# Sequence variants of a minibinder against a Bradyrhizobium ABM domain-containing protein

The target is an ABM domain-containing protein from Bradyrhizobium.

Target sequence: MNVYVSVTGFRPHRGITRLVRFWWHTLRAVRQARAASGNLRVALRPVNGIYHTLTVWTDEASMRAYVKSGAHRRAMIGFRDLGAGKTLGFVSDAEPSWDIAYARWQREARDV

Starting binder sequence: MSFEEAEENLRIFYANPYDPEIVRKALSVFSREDLKKIARVFKELMGDEDGRILYGLVKEALA

In silico complex, binder last:
Amino acid sequence: MNVYVSVTGFRPHRGITRLVRFWWHTLRAVRQARAASGNLRVALRPVNGIYHTLTVWTDEASMRAYVKSGAHRRAMIGFRDLGAGKTLGFVSDAEPSWDIAYARWQREARDV
Amino acid sequence: MSFEEAEENLRIFYANPYDPEIVRKALSVFSREDLKKIARVFKELMGDEDGRILYGLVKEALA
């Protein structure tokens, strides 16, 4: 069974207010992802000041519908002034381990 | 407290959002100056019920 995997890494700017706003927007985006049709998993992994979000979906269309949704769109607008991010999406024949997804992100992710 | 300690503390809050006891614990380690900054952020979010709850908890910490 194939799944669609999305891996994002975001480095927030320093500052307590930016950090709080970053966590607020992340929380809302995660809640919406977990509730979205076709979502199979949401995992959060901080690594060396970069905040990764791994989402796994039944298909790419489900992930794209979530990305176009209002709360995710509002979160992306709010992130613009809070830091910098890179993302990667790919089809996989099974849910990858974090280590595999992270290694691919490092090599292949593109600026958001 | 250092920025890195604040970041770790808020990560714990993120893992257990909206548990008032977890939020109170996370807020208890911030200076009064930093709590005032956090309060201004949550005050801007008062249009959302979660923002109203968080603002109330940070006001409690400032009392």
């Amino acid at each position: 069974m194939n799944v669609y995997v999305s891996v994002t890494g975001f480095r927030p700017h320093r500052g307590i207010t930016r950090l709080v706003r970053f966590w607020w927007h992340t929380l809302r985006a995660v809640r919406q992802a977990r509730a979205a049709s076709g979502n199979l998993r949401v995992a959060l992994r901080p690594v060396n000041g970069i905040y990764h979000t791994l989402t796994v979906w039944t298909d790419e269309a489900s992930m794209r519908a979530y990305v176009k949704s209002g709360a995710h769109r509002r979160a992306m607008i709010g992130f613009r002034d809070l830091g910098a991010g890179k993302t990667l999406g790919f089809v996989s024949d099974a849910e990858p381990s974090w280590d595999i997804a992270y290694a691919r992100w490092q090599r292949e992710a593109r600026d958001v | 407290m250092s920025f890195e300690e604040a970041e770790e503390n808020l990560r714990i809050f993120y893992a257990n959002p909206y548990d008032p006891e977890i939020v109170r614990k996370a807020l208890s380690v911030f200076s009064r100056e930093d709590l005032k900054k956090i309060a201004r952020v949550f005050k801007e979010l008062m249009g959302d019920e979660d923002g109203r709850i968080l603002y109330g908890l940070v006001k409690e910490a400032l009392a």

All structures and outcomes described here come from computational prediction rather than measurement.

## Step 1: I38K+F42L

Once I38K+F42L is introduced, the binder is predicted to bind more loosely than the starting design, which remains the parent, the best design so far. In the parent's third helix, I38 rests against target I16 and V20, and F42 also meets V20. The variant cannot be placed reliably. A charged lysine probably suits this nonpolar patch poorly, although the smaller leucine may contribute.

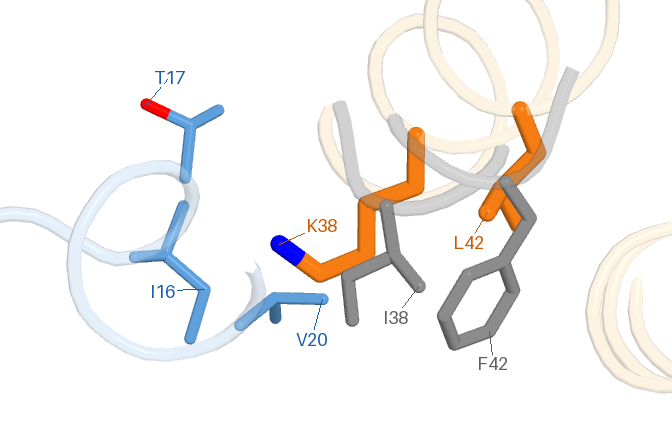
I38K+F42L overlaid on the parent's pose near target I16, T17 and V20, with old side chains gray, new ones orange and target residues blue. Here and below, any dashes link polar atoms that lie close in one sampled model; the text counts only contacts that most of the models share.

## Step 2: I38V+V41R

In the I38V+V41R variant, predicted binding is weaker than in the parent. Binder V41 normally lies against target T17, V20 and R21, beside the patch that binder I38 covers. No dependable pose emerges. Trimming the isoleucine may cost packing, while the new arginine may be repelled by target R21.

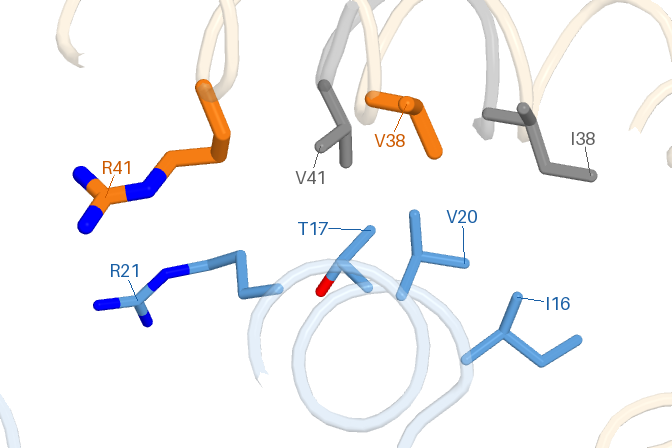
I38V+V41R beside target I16, T17, V20 and R21.

## Step 3: Y14M

The sequence containing Y14M is predicted to bind far more tightly and becomes the parent. On the binder's first helix, tyrosine touches target W23, T26 and L44, whereas methionine lies against V20, W23 and W24. The binder shifts, bringing its L10 onto target V20 and its F42 onto target W24 while giving up some loop contacts. A flexible, nonpolar side chain seems to fit by the tryptophans better than a rigid ring.

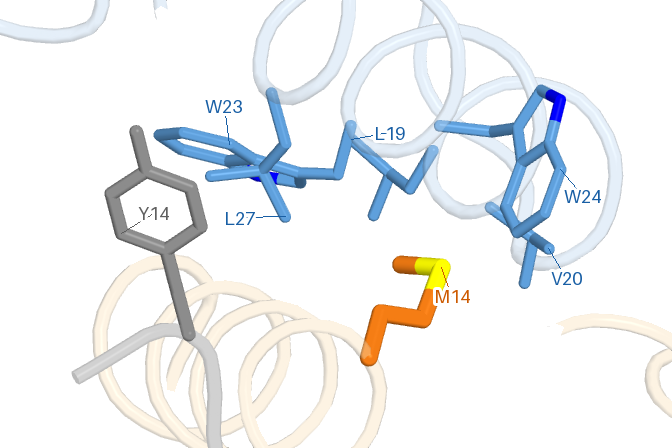
Y14M, with the old binder overlaid on the new pose, near target L19, V20, W23, W24 and L27.

## Step 4: D48A

The D48A variant is expected to bind less tightly than the parent. In a binder loop, D48 touches target W24 and forms a salt bridge with R28. Alanine keeps the tryptophan contact but cannot pair with arginine, which probably explains the decline.

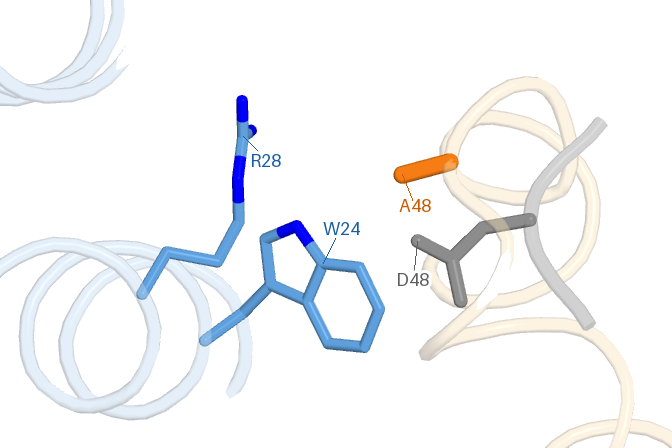
D48A beside target W24 and R28.

## Step 5: E7D+A15E

On this prediction, E7D+A15E would make binding stronger, and both first-helix edits are carried forward. Binder E7 touches target L19 and hydrogen-bonds to Y51. The shorter aspartate leaves L19 but hydrogen-bonds to both W23 and Y51. Binder position 15 meets target L27 before and after. The new bond to tryptophan is a plausible source of the gain, though neither edit is tested alone.

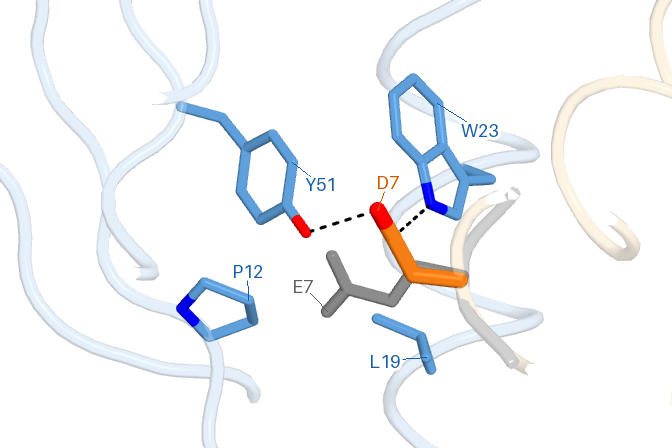
E7D beside target P12, L19, W23 and Y51.

## Step 6: F3L

Following F3L, predicted binding is far worse than the parent's. Near the start of the first helix, F3 lies against target R14 and L19, whereas leucine finds no lasting contact. The binder moves, and its D7 loses the hydrogen bonds to target W23 and Y51. Hydrophobicity alone appears insufficient at this position.

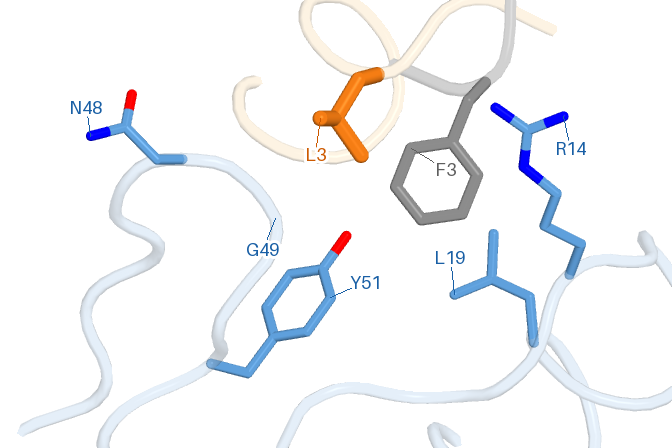
F3L with target R14, L19, N48, G49 and Y51.

## Step 7: F3Q

With F3Q in place, the binder is predicted to hold the target far more loosely. Glutamine touches target G49 instead of R14 and L19, and in the altered pose binder D7 parts from target W23. The flat phenyl ring may be what anchors this end of the helix.

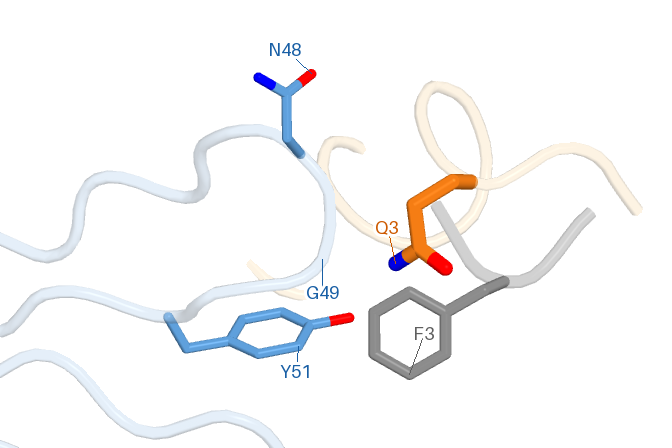
F3Q, with the old binder overlaid on the new pose, near target N48, G49 and Y51.

## Step 8: D7I+R40V

In the D7I+R40V variant, modelled binding is stronger, making it the new parent. Isoleucine trades aspartate's side-chain hydrogen bonds for packing against target L19, F22, W23 and Y51, with a backbone hydrogen bond to W23. Binder E8 now bonds to target Y51. Position 40, in the third helix, has no persistent target contact in either form, so the gain more plausibly arises around position 7, although the edits are not separated.

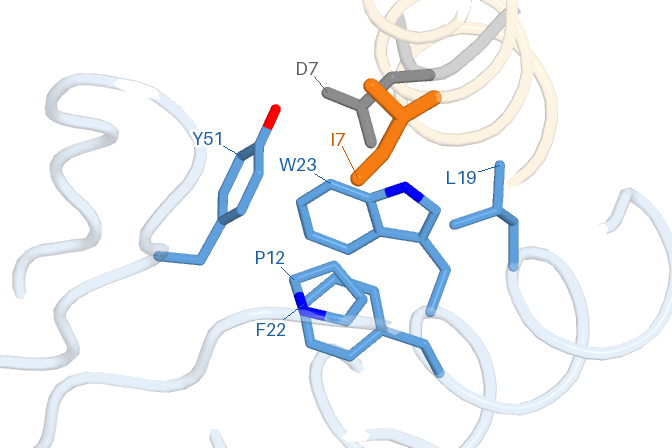
D7I among target P12, L19, F22, W23 and Y51.

## Step 9: F3D+L45G

The sequence containing F3D+L45G is computed to bind far more loosely. Aspartate forms a salt bridge with target R14 but loses the ring's contact with L19. Glycine only grazes target W24, which leucine covers, and may also destabilize the third helix. Binder I7 comes away from target F22 and W23 as well. The new charge pair apparently cannot offset so much lost packing.

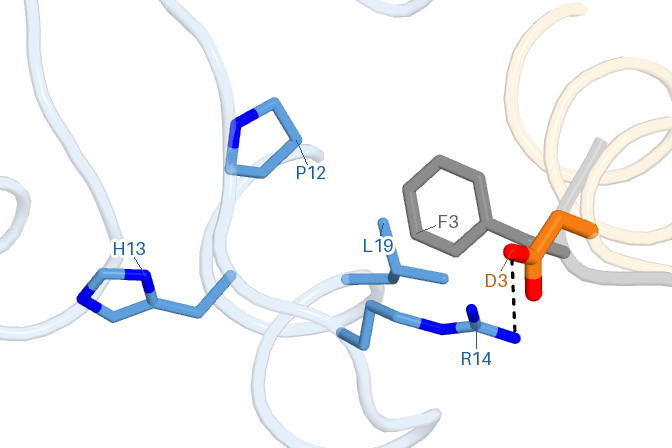
F3D beside target P12, H13, R14 and L19.

## Step 10: L10F+D48G

The L10F+D48G variant is expected to bind far less tightly than the parent. Binder L10 normally fits against target L19 and V20, and binder D48 pairs with target R28. The variant's placement is uncertain. Glycine removes the charge, as alanine does in step 4, and phenylalanine may crowd the leucine's site.

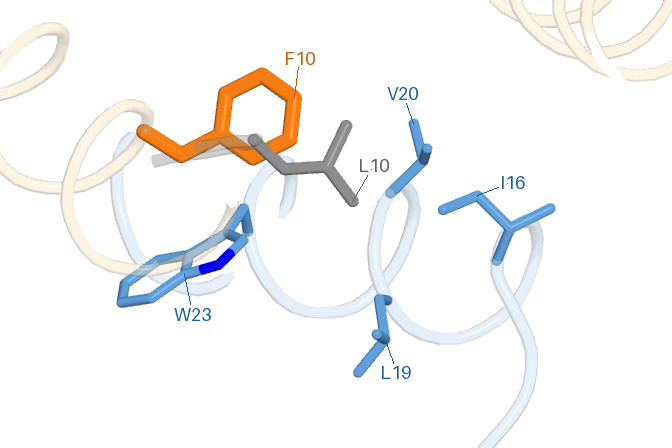
L10F overlaid on the parent's pose near target I16, L19, V20 and W23.

## Step 11: K37T

On this prediction, K37T would make binding far weaker. In the parent's third helix, K37 leans on target I16, presumably through its long hydrocarbon stem. Threonine is shorter and less favorable in helices, but without a trustworthy pose the contacts cannot explain so large a loss.

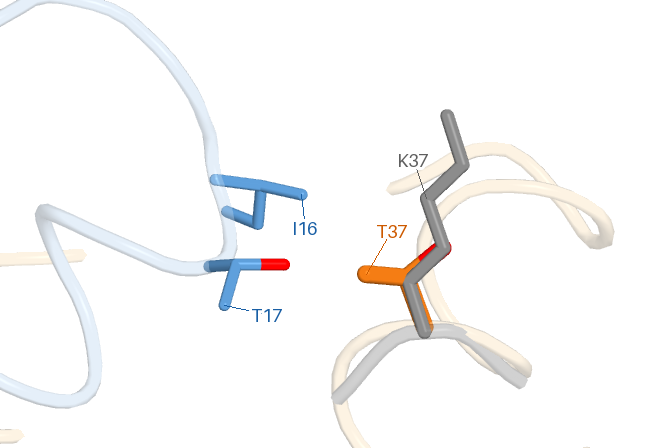
K37T beside target I16 and T17.

## Step 12: I7S

Following I7S, the target is predicted to be bound better, and serine is carried forward. It gives up isoleucine's packing against target F22, W23 and Y51, keeps the L19 contact and the backbone bond to W23, and adds side-chain hydrogen bonds to W23 and Y51. Binder E8 releases target Y51, while binder F3 gains target P12. A small hydroxyl-bearing residue may satisfy the polar groups of both rings while letting the helix settle closely.

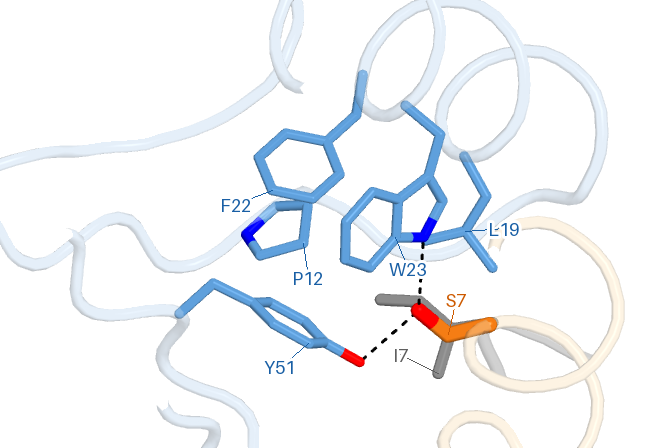
I7S among target P12, L19, F22, W23 and Y51.

## Step 13: F3K+R11F

Once F3K+R11F is introduced, modelled binding is far looser. Lysine loses phenylalanine's hold on target P12, R14 and L19. Binder position 11 leaves target W23 for F22, T26, L44, P46 and Y51, and the displaced binder pulls its L10 off target I16 and L19. The new aromatic contacts seem a poor substitute for the parent's arrangement.

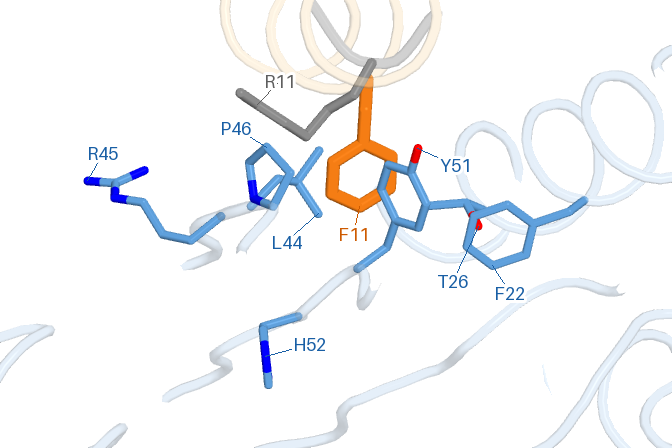
R11F, with the old binder overlaid on the new pose, near target F22, T26, L44, P46 and Y51.

## Step 14: F3S+L54F

In the F3S+L54F variant, predicted binding is far weaker. In the fourth helix, F54 keeps leucine's contact with target W24 and adds L27. Serine at position 3, however, has no stable partner, and the binder shifts, breaking the bonds between its S7 and target W23. The resemblance to steps 6 and 7 suggests that F3S is the main cause.

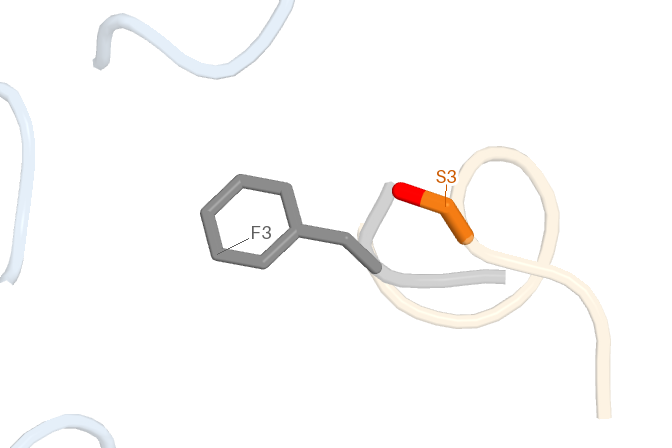
F3S, with the old binder overlaid on the new pose and no target residue near enough to draw.

## Step 15: M14I+V41I

The sequence containing M14I+V41I is predicted to bind about as tightly as the parent, which is retained. Binder I14 keeps target W23 and W24 and adds V20 and L27, while I41 has the same partners as valine. Elsewhere, some contacts appear, but binder I38 leaves target V20 and binder L54 leaves target W24. These conservative edits seem to redistribute packing without improving it.

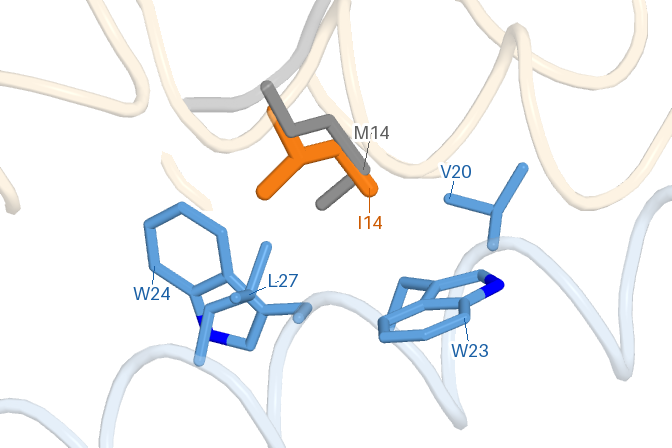
M14I beside target V20, W23, W24 and L27.

## Step 16: L10E+M14R

The L10E+M14R variant is expected to bind far less tightly. In the parent, these first-helix residues together cover target I16, L19, V20, W23 and W24. No reliable pose is found for the variant. Burying charged groups against this hydrophobic surface would probably strip them of water with little compensation.

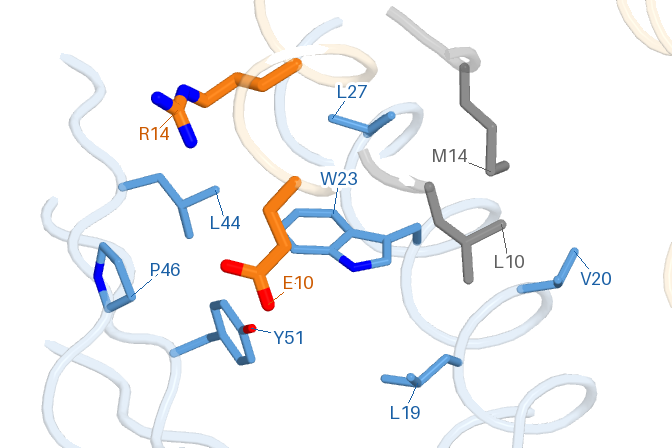
L10E+M14R overlaid on the parent's pose near target L19, V20, W23 and L27.

## Step 17: K37Y

On this prediction, K37Y would weaken binding. Tyrosine preserves lysine's contact with target I16 and adds T17. Binder M14 and F42 also gain packing, but binder F3 loses target P12 and binder L54 loses target W24. These mixed changes do not clearly explain the result.

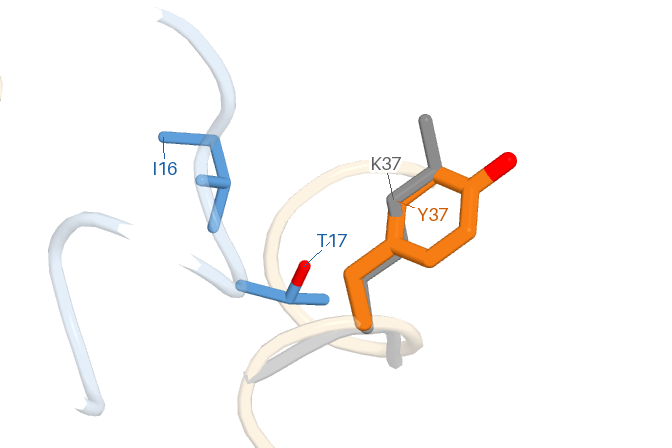
K37Y beside target I16 and T17.

## Step 18: R11E+E15D

Following R11E+E15D, predicted binding is worse than the parent's. Binder positions 11 and 15 still touch target W23 and L27, respectively, and the aspartate adds a salt bridge with target R31. Binder L54 leaves target W24, but that also happens in step 15 without a net penalty, so the contacts leave the decline unexplained.

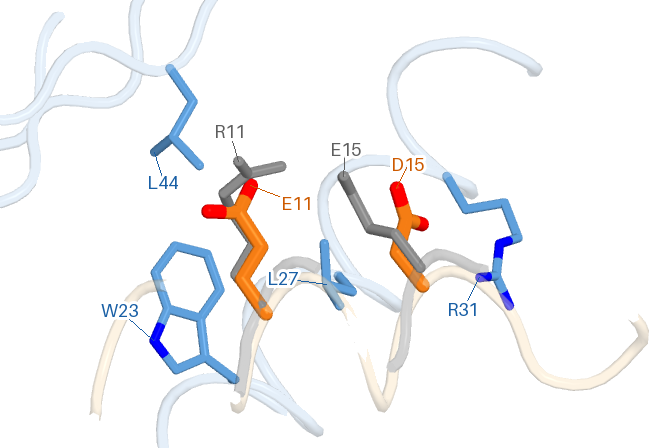
R11E+E15D with target W23, L27, R31 and L44.

## The highest-ranked design

The step 12 variant ranks best and is predicted to bind far more tightly than the starting design, from which it differs by E7S+Y14M+A15E+R40V. Its interface is modelled with confidence.

Final binder sequence: MSFEEASENLRIFMENPYDPEIVRKALSVFSREDLKKIAVVFKELMGDEDGRILYGLVKEALA

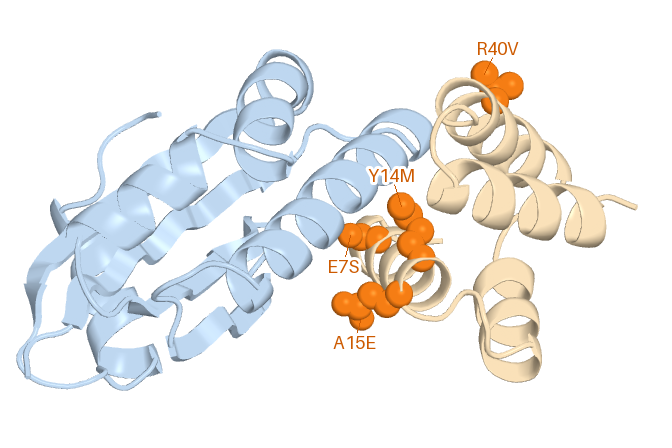
The final complex, with the target pale blue, the binder pale orange and side chains that differ from the start as orange spheres.

## What the predictions favor

The predictions favor a binder that covers the target's hydrophobic helical face, from I16 to L27, with polar partners at the margins. On the binder's first helix, position 3 calls for phenylalanine, since every variant replacing it fares far worse. Position 7 does best with serine, which hydrogen-bonds to target W23 and Y51. Positions 10 and 14 favor nonpolar, nonaromatic side chains: leucine at 10 and methionine at 14, where isoleucine is tolerated alongside V41I.

On the third helix, lysine is preferred to threonine or tyrosine at position 37, and hydrophobic I38, V41, F42 and L45 are best kept nonpolar, though they are varied only in paired edits. Acidic binder residues E44, D48 and D50 pair with target R21, R28 and R31, with direct support for keeping D48.

The predictions disfavor new charges on the hydrophobic face, tyrosine at binder position 14, and extra contacts gained at the expense of the binder's F3 anchor.